User: The target is a bacterial cyclic nucleotide-binding domain-containing protein.

Target sequence: MRGAPVKALQRVPLFADLTKREVQQIARLFKERRFSSGETVIKEGSGGAAFFVIESGEATVFIRGKKHTTLKPDDYFGEIALIDEGTRMATITATSALVCYGLTFWDFRPLVEANGVIGWKLLQRMAKMLRDTRKE

Starting binder sequence: MSKETAKRLKELFKIMEEILDMGNFRLAKFAFDFGKKVYKKNKGDDKELNEEFERRFAEFEAELEAAERRRQ

Here is the predicted structure of the unmutated complex.
Amino acid sequence: MRGAPVKALQRVPLFADLTKREVQQIARLFKERRFSSGETVIKEGSGGAAFFVIESGEATVFIRGKKHTTLKPDDYFGEIALIDEGTRMATITATSALVCYGLTFWDFRPLVEANGVIGWKLLQRMAKMLRDTRKE
Amino acid sequence: MSKETAKRLKELFKIMEEILDMGNFRLAKFAFDFGKKVYKKNKGDDKELNEEFERRFAEFEAELEAAERRRQ
Repeated sequence: MRGAPVKALQRVPLFADLTKREVQQIARLFKERRFSSGETVIKEGSGGAAFFVIESGEATVFIRGKKHTTLKPDDYFGEIALIDEGTRMATITATSALVCYGLTFWDFRPLVEANGVIGWKLLQRMAKMLRDTRKE
Repeated sequence: MSKETAKRLKELFKIMEEILDMGNFRLAKFAFDFGKKVYKKNKGDDKELNEEFERRFAEFEAELEAAERRRQ
């Protein structure tokens, strides 16, 4: 029962080439994170490499200090941080008591090593997403 | 090592080079470490193939080290 919601992960573009069973394996590796209202989840300009899926509560995304969007249960954020070395482009602040599941770049490594086919698919997808990001 | 795994490792070198050329040192290093573990887990008795992969890993490691120095 604990672990990231599989349905939410299936909607994440980074995992687009994975089977449901492969997504289930990934879901088990996410770690639960809890934040109080007002707490910073991700700070713009930091070098953090964390991907999050919201379980409960709300968080607000700020870009250059301006409210951009609100994250609700089953929304995700930060998948680009797993593939781009750049600094965070947004600050995320919890706007309620927040429970989410996080996967850091370094936590990502055991997920890749657990199944070579999963690791292969993710690396190919990451390279494609990085190419698409650069062309913008 | 199976033919499929060897094919995937060869493709991985292409991916690693592409990522490093785009300037993403962290992801290139991650892909390199992944490839080394796959190779170690699947290394067989084919001397020529082993020498080819080990040479390519060593060459890419040198590229990573050079790229790291330029970032500092």

All structures and outcomes here are computed rather than measured, with each effect judged by comparing predicted interfaces.

What does R8N do to the binder?

Expert: R8, in the binder's first helix, rests against the target's W120. The edit is predicted to be harmless, and the starting design remains the running best. N8 only grazes W120, which suggests that this particular contact contributes little.

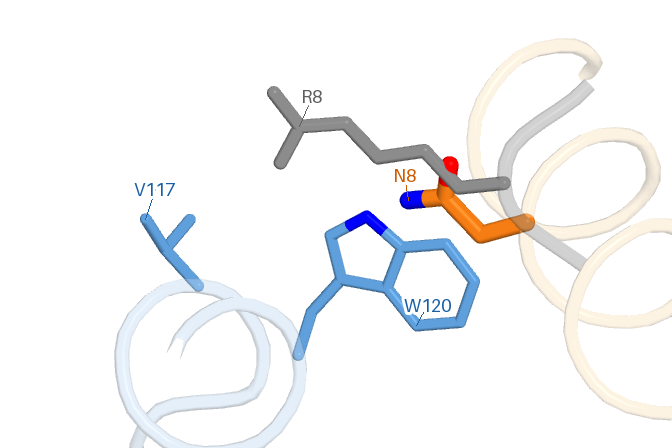
R8N beside target V117 and W120, with the old side chain in gray, the new one in orange and target residues in blue. Throughout, dashed lines are the polar contacts of just the one model drawn; some don't hold up in repeat predictions, and the text doesn't count them.

User: What about I15Y/K37H?

Expert: Binder I15 touches target Q124, while K37, in the second helix, forms a salt bridge with target E113 and lies near the like-charged R109. This variant ranks lower and is dropped. It cannot be placed reliably on the target, so no new contacts explain the result. Crowding by tyrosine is one possibility, but the edits are not separated.

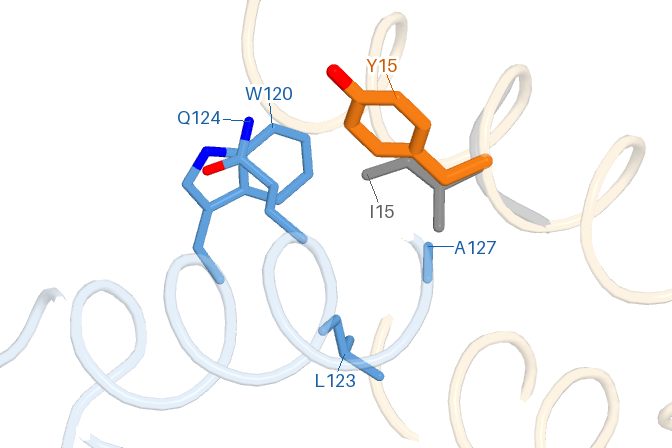
I15Y, laid onto the earlier design's pose, with target W120, L123, Q124 and A127.

User: How does I19V/N24S fare?

Expert: I19, in the first helix, sits against target A127. N24, in the following loop, hydrogen bonds to the backbone of target I83 and touches E85 and L130. Predicted binding is improved, making this the running best. V19 meets both A127 and L130, and S24 keeps the hydrogen bond while shedding the other loop contacts. Smaller side chains may let this region settle closer, though either edit could be responsible.

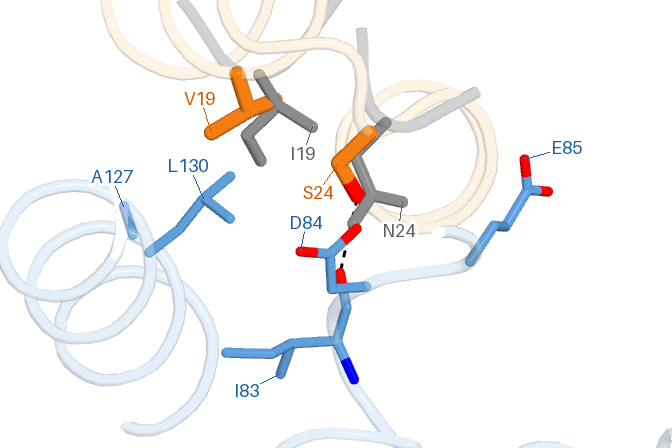
N24S and I19V with target I83, D84, E85, A127 and L130.

User: And M22D/R26N?

Expert: Binder M22 lies against target L130, R131 and R134. R26, early in the second helix, hydrogen bonds with target A81 and E85 and leans on F105. The variant is predicted to bind worse and is not kept. Its placement is uncertain, but both edits shorten long side chains, which could sacrifice packing and reach.

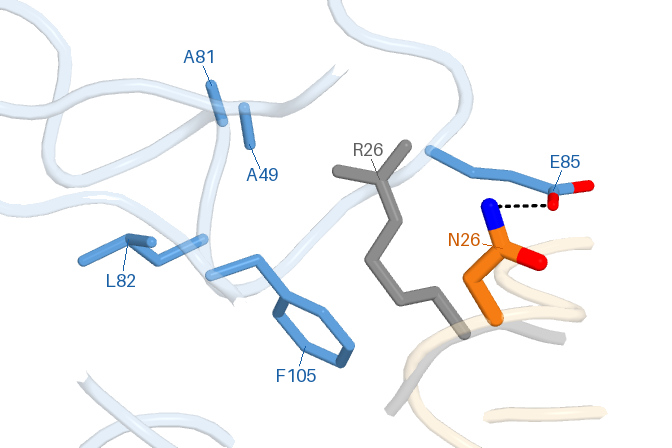
R26N with target A49, A81, L82, E85 and F105.

User: What happens with E18M/A31L?

Expert: E18, in the first helix, forms a salt bridge with target R131, and A31, in the second, touches target L123. Predicted binding is greatly reduced, so the running best stands. No dependable arrangement of the complex emerges. Methionine cannot supply the charge pair, and leucine may not fit where alanine does; either could matter.

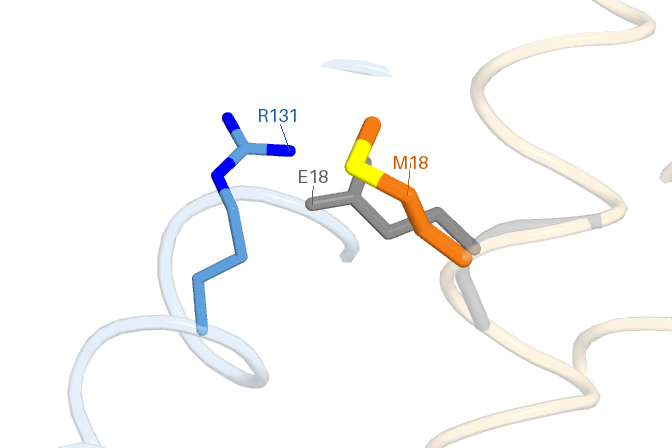
E18M, laid onto the earlier design's pose, with target R131.

User: What does F30L do?

Expert: F30, in the second helix, contacts target F105, F108, V112 and L123. The edit is predicted to be helpful and joins the running best. L30 retains those partners and adds R109, while binder S24 picks up target L130. This largely hydrophobic patch seems to accommodate a branched aliphatic side chain more comfortably than a rigid ring.

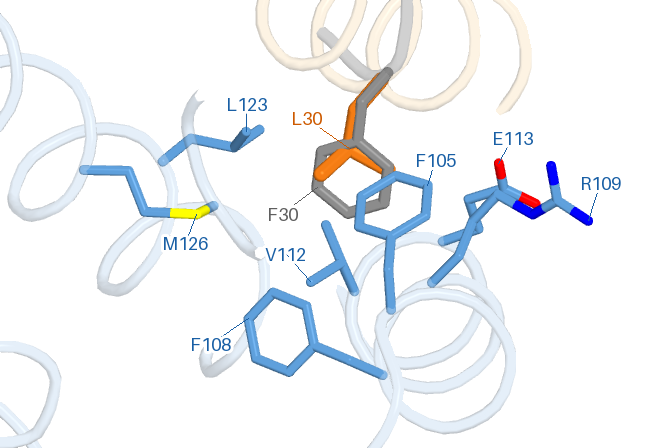
F30L among target F105, F108, R109, V112, E113, L123 and M126.

User: How about K37N/R71K?

Expert: Both binder residues form salt bridges, K37 with target E113 and R71, from the third helix, with target E85. Predicted binding is essentially unchanged, and the pair is not carried forward. K71 preserves its bridge, as a similar positive charge might be expected to. N37 hydrogen bonds to the backbone of E113, perhaps offsetting the lost charge pair.

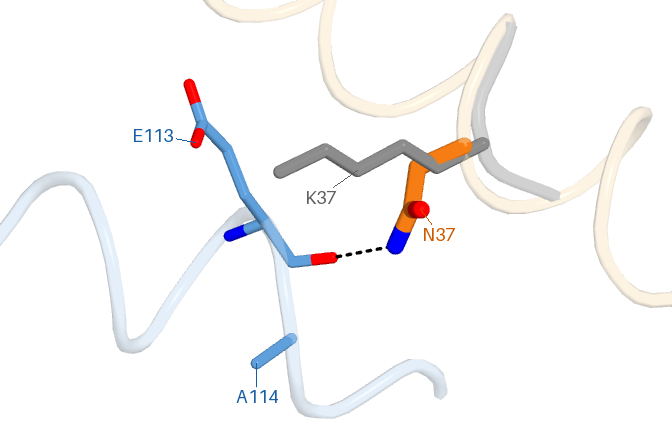
K37N beside target E113 and A114.

User: What comes of E18I/L27N?

Expert: Binder E18 pairs with target R131, and L27, in the second helix, nestles against target M126. This variant ranks far lower and is discarded. With no trustworthy pose, the cause is a guess: isoleucine removes a salt bridge, and asparagine brings a polar amide to a greasy surface.

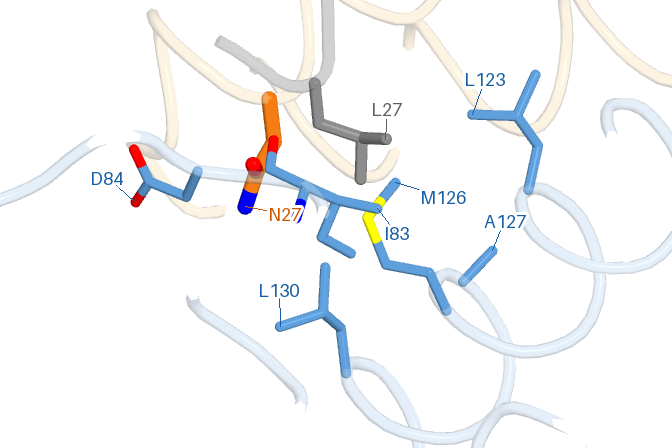
L27N with target I83, D84, L123, M126, A127 and L130.

User: And E11R/I15V/F34I?

Expert: Binder E11 and I15 both touch target W120, with I15 also reaching Q124. F34, in the second helix, covers target V112, G116, G119, W120 and L123. The variant is predicted to bind much worse, leaving the running best in place. Its position on the target is unresolved. Isoleucine may cover the glycines less well than a flat ring does, but any of the three edits could contribute.

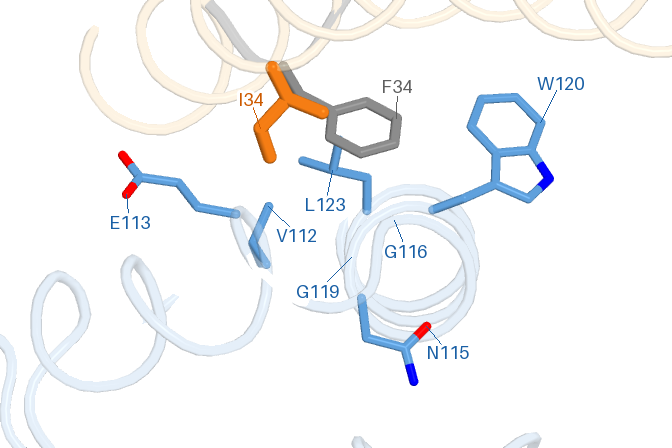
F34I with target V112, E113, N115, G116, G119, W120 and L123.

User: What is the effect of M22Y/F34Q?

Expert: Binder M22 contacts target L130, R131 and R134, with its backbone hydrogen bonding to R134, while F34 occupies the patch around target G116 and G119. The pair is predicted to be very harmful and is dropped. Y22 keeps the methionine's contacts. Q34 hydrogen bonds to the backbone of target V112 and touches L123, but leaves the glycines and W120, and binder L30 loses L123. That points to lost hydrophobic packing around position 34, without clearing the tyrosine.

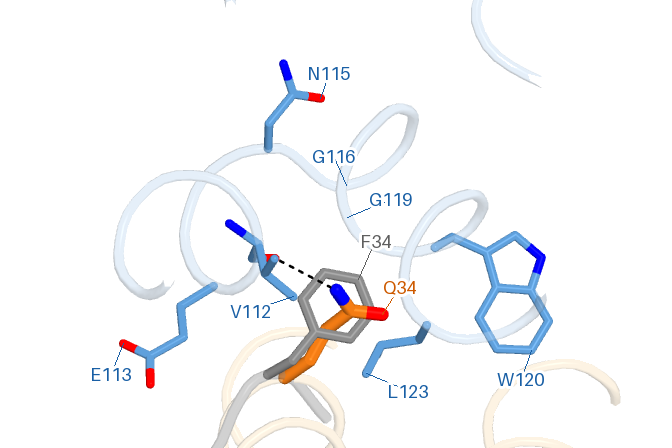
F34Q with target V112, E113, N115, G116, G119, W120 and L123.

User: How does E18Y/V19L compare?

Expert: Binder E18 has its salt bridge to target R131, and V19 sits on target A127 and L130. The variant ranks far below the running best, which stays. Y18 lies against L130 and R131 without a charge pair, and L19 only brushes L130. Binder M22, S24 and L30 also lose contacts, so the larger side chains may be pushing the surfaces apart.

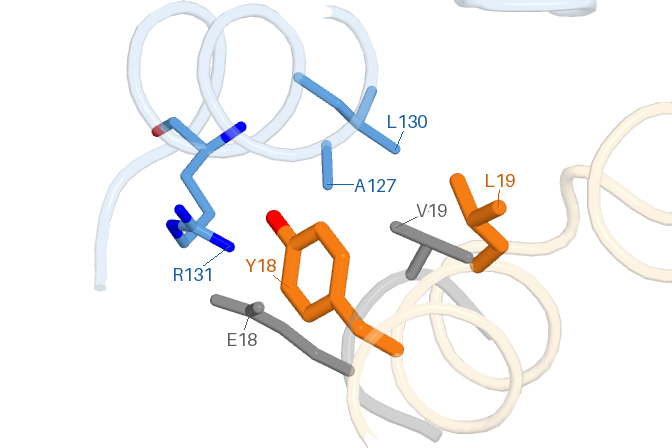
E18Y and V19L with target A127, L130 and R131.

User: What about M22L/K37N?

Expert: M22 ends the binder's first helix against target L130, R131 and R134, and K37 pairs with target E113. This variant is predicted to bind better and becomes the running best. L22 keeps the same contacts, and N37 hydrogen bonds to the E113 backbone. Binder L30 and D33 now touch E113, while F34 loses target V112. Since K37N made little difference alongside R71K, the less flexible leucine may be what helps, although neither edit appears alone.

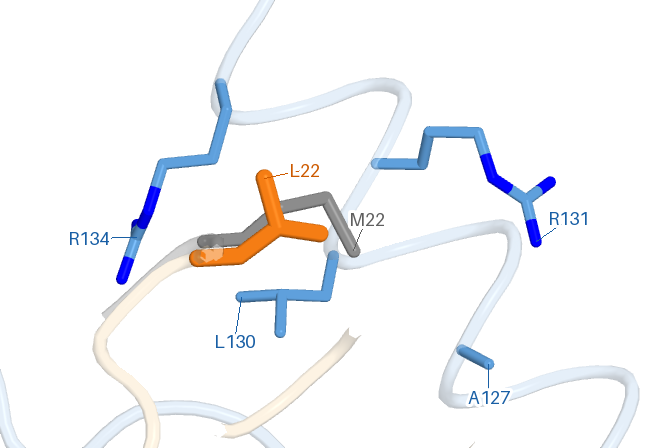
M22L with target A127, L130, R131 and R134.

User: What does E17K/D33G/E63K do?

Expert: E17 and E63, in the binder's first and third helices, have no lasting contact with the target. D33, in the second, presses against target E113, putting like charges together. The variant ranks higher, and all three edits are carried forward. Neither lysine engages the target steadily, G33 scarcely meets E113, and binder L30 gains target M126. Relief of repulsion is a plausible reason, though the change in overall charge could also count.

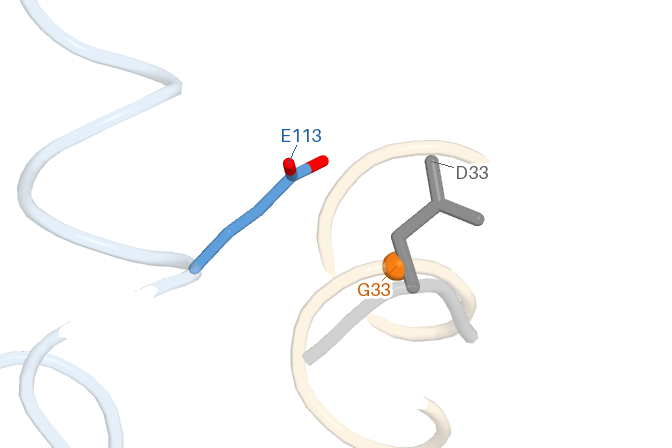
D33G beside target E113.

User: And L49E?

Expert: L49 lies in the binder's third helix and makes no consistent target contact. Predicted binding is about the same, so the running best is retained. E49 does not engage the target either, which probably explains the indifference.

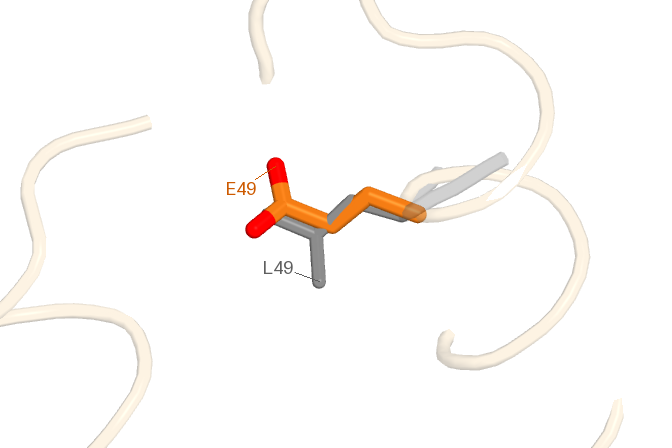
L49E, with no target residue close enough to be drawn.

User: How about E54D?

Expert: E54 is another third-helix residue without a regular partner on the target. The edit is predicted to be harmless, but is not adopted. D54 keeps the charge and also lacks a partner, so the interface presumably feels little change.

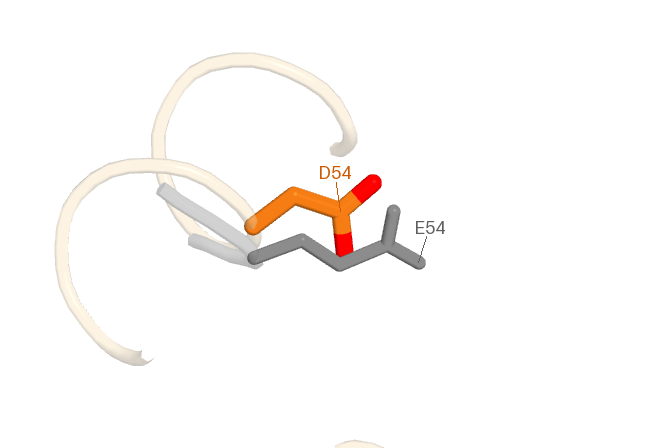
E54D, with no target residue near enough to show.

User: What happens with F34R?

Expert: Binder F34 now lies across target E113, G116, G119, W120 and L123. Predicted binding is sharply reduced, and phenylalanine stays. R34 hydrogen bonds to the backbones of target V112, A114 and G116 and still touches E113, G119 and W120, but loses L123. Binder L30 loses E113 and L123, and binder K41 loses its hydrogen bond to the A114 backbone. The new polar bonds apparently cannot compensate for replacing a well-fitted hydrophobic ring with a charged group.

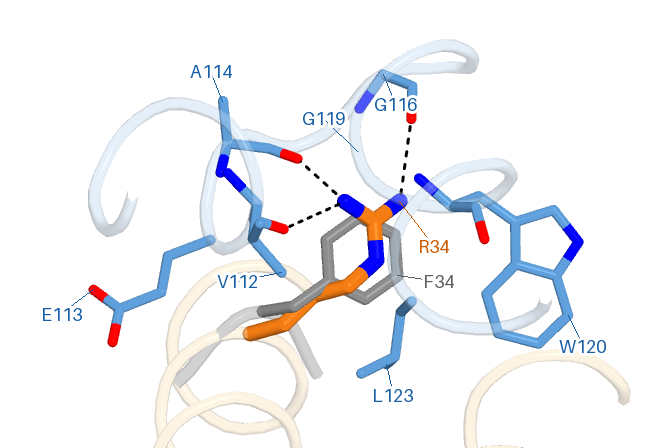
F34R with target V112, E113, A114, G116, G119, W120 and L123.

User: What comes of V19I/N37K?

Expert: Binder V19 touches target A127 and L130, while N37 rests on target E113 and hydrogen bonds to its backbone. Restoring both starting residues is predicted to be very harmful, so the running best holds. I19 keeps the same partners, and K37 touches E113 with neither the hydrogen bond nor its earlier salt bridge. Binder L27 loses L130, and binder L30 and F34 lose E113. The extra bulk at either site may shift the second helix.

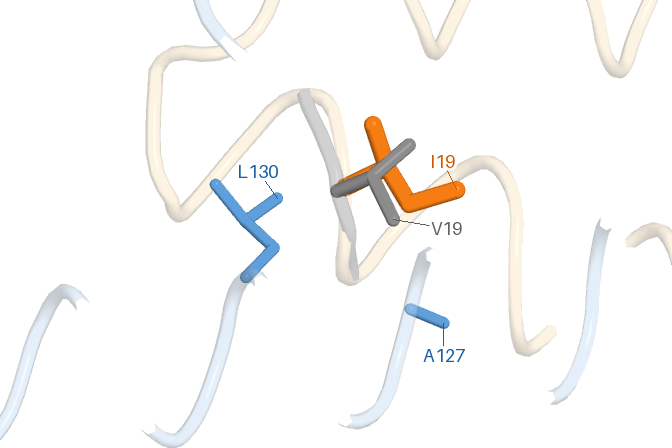
V19I with target A127 and L130.

User: And N37S?

Expert: Binder N37 both lies against target E113 and bonds to its backbone. The variant ranks lower and is set aside. S37 keeps the hydrogen bond, but neither it nor binder L30 packs against E113. Serine seems too short to provide the surface contact that asparagine adds.

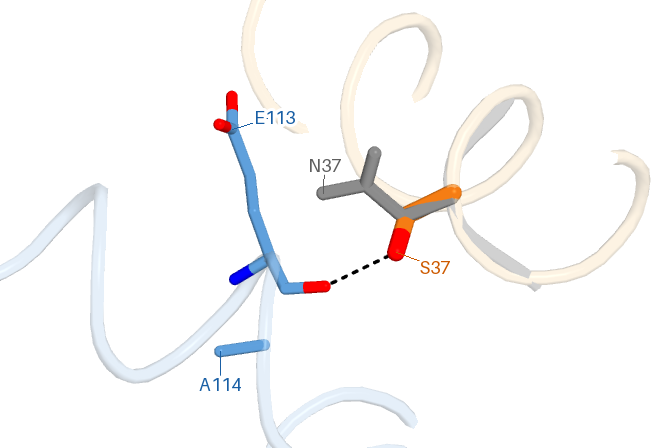
N37S beside target E113 and A114.

User: Which design is best overall?

Expert: The one carrying E17K/I19V/M22L/N24S/F30L/D33G/K37N/E63K. It ranks far higher than the start, and its interface is predicted with confidence.

Final binder sequence: MSKETAKRLKELFKIMKEVLDLGSFRLAKLAFGFGKNVYKKNKGDDKELNEEFERRFAEFEAKLEAAERRRQ

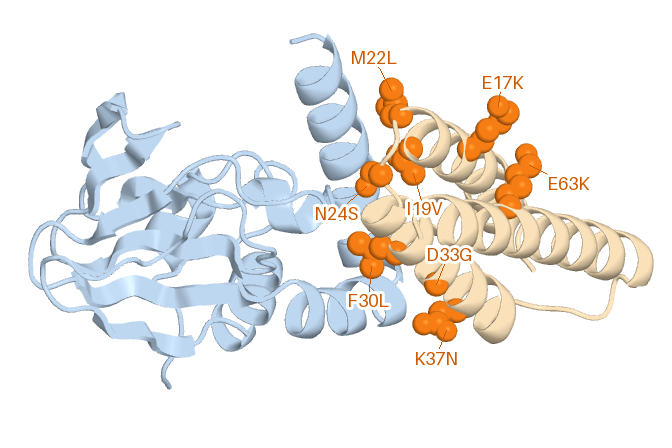
The whole final complex, with the target in pale blue, the binder in pale orange and side chains that differ from the start as orange spheres.

User: What does this target want from a binder?

Expert: The predictions favor a closely fitted hydrophobic face on the binder's second helix. Single edits give the clearest evidence: leucine is preferred to phenylalanine at position 30, against target F105, V112 and L123, and phenylalanine is strongly preferred to arginine at 34, over target G116, G119 and W120. Variants with isoleucine or glutamine at 34 also rank far lower. Binder L27 and the small A31 complete this face.

On the first helix, the favored combination is a compact V19 against target A127 and L130, L22 along target L130, R131 and R134, and an acidic E18 paired with R131. Binder I15 rests on target W120. These preferences, like those at 27 and 31, come from combined edits and are less certain.

Around that core, the best-ranked design hydrogen bonds to the target's backbone, from binder S24 to I83, R26 to A81, N37 to E113 and K41 to A114, with asparagine favored over serine at 37. Either arginine or lysine at binder position 71 can pair with target E85, and positions 8, 49 and 54 tolerate the edits tried.

The predictions argue against polar or charged replacements in the hydrophobic face and, more tentatively, against extra bulk at binder positions 15, 19 and 31, losing the acid at 18, or placing an acid at 33 beside target E113.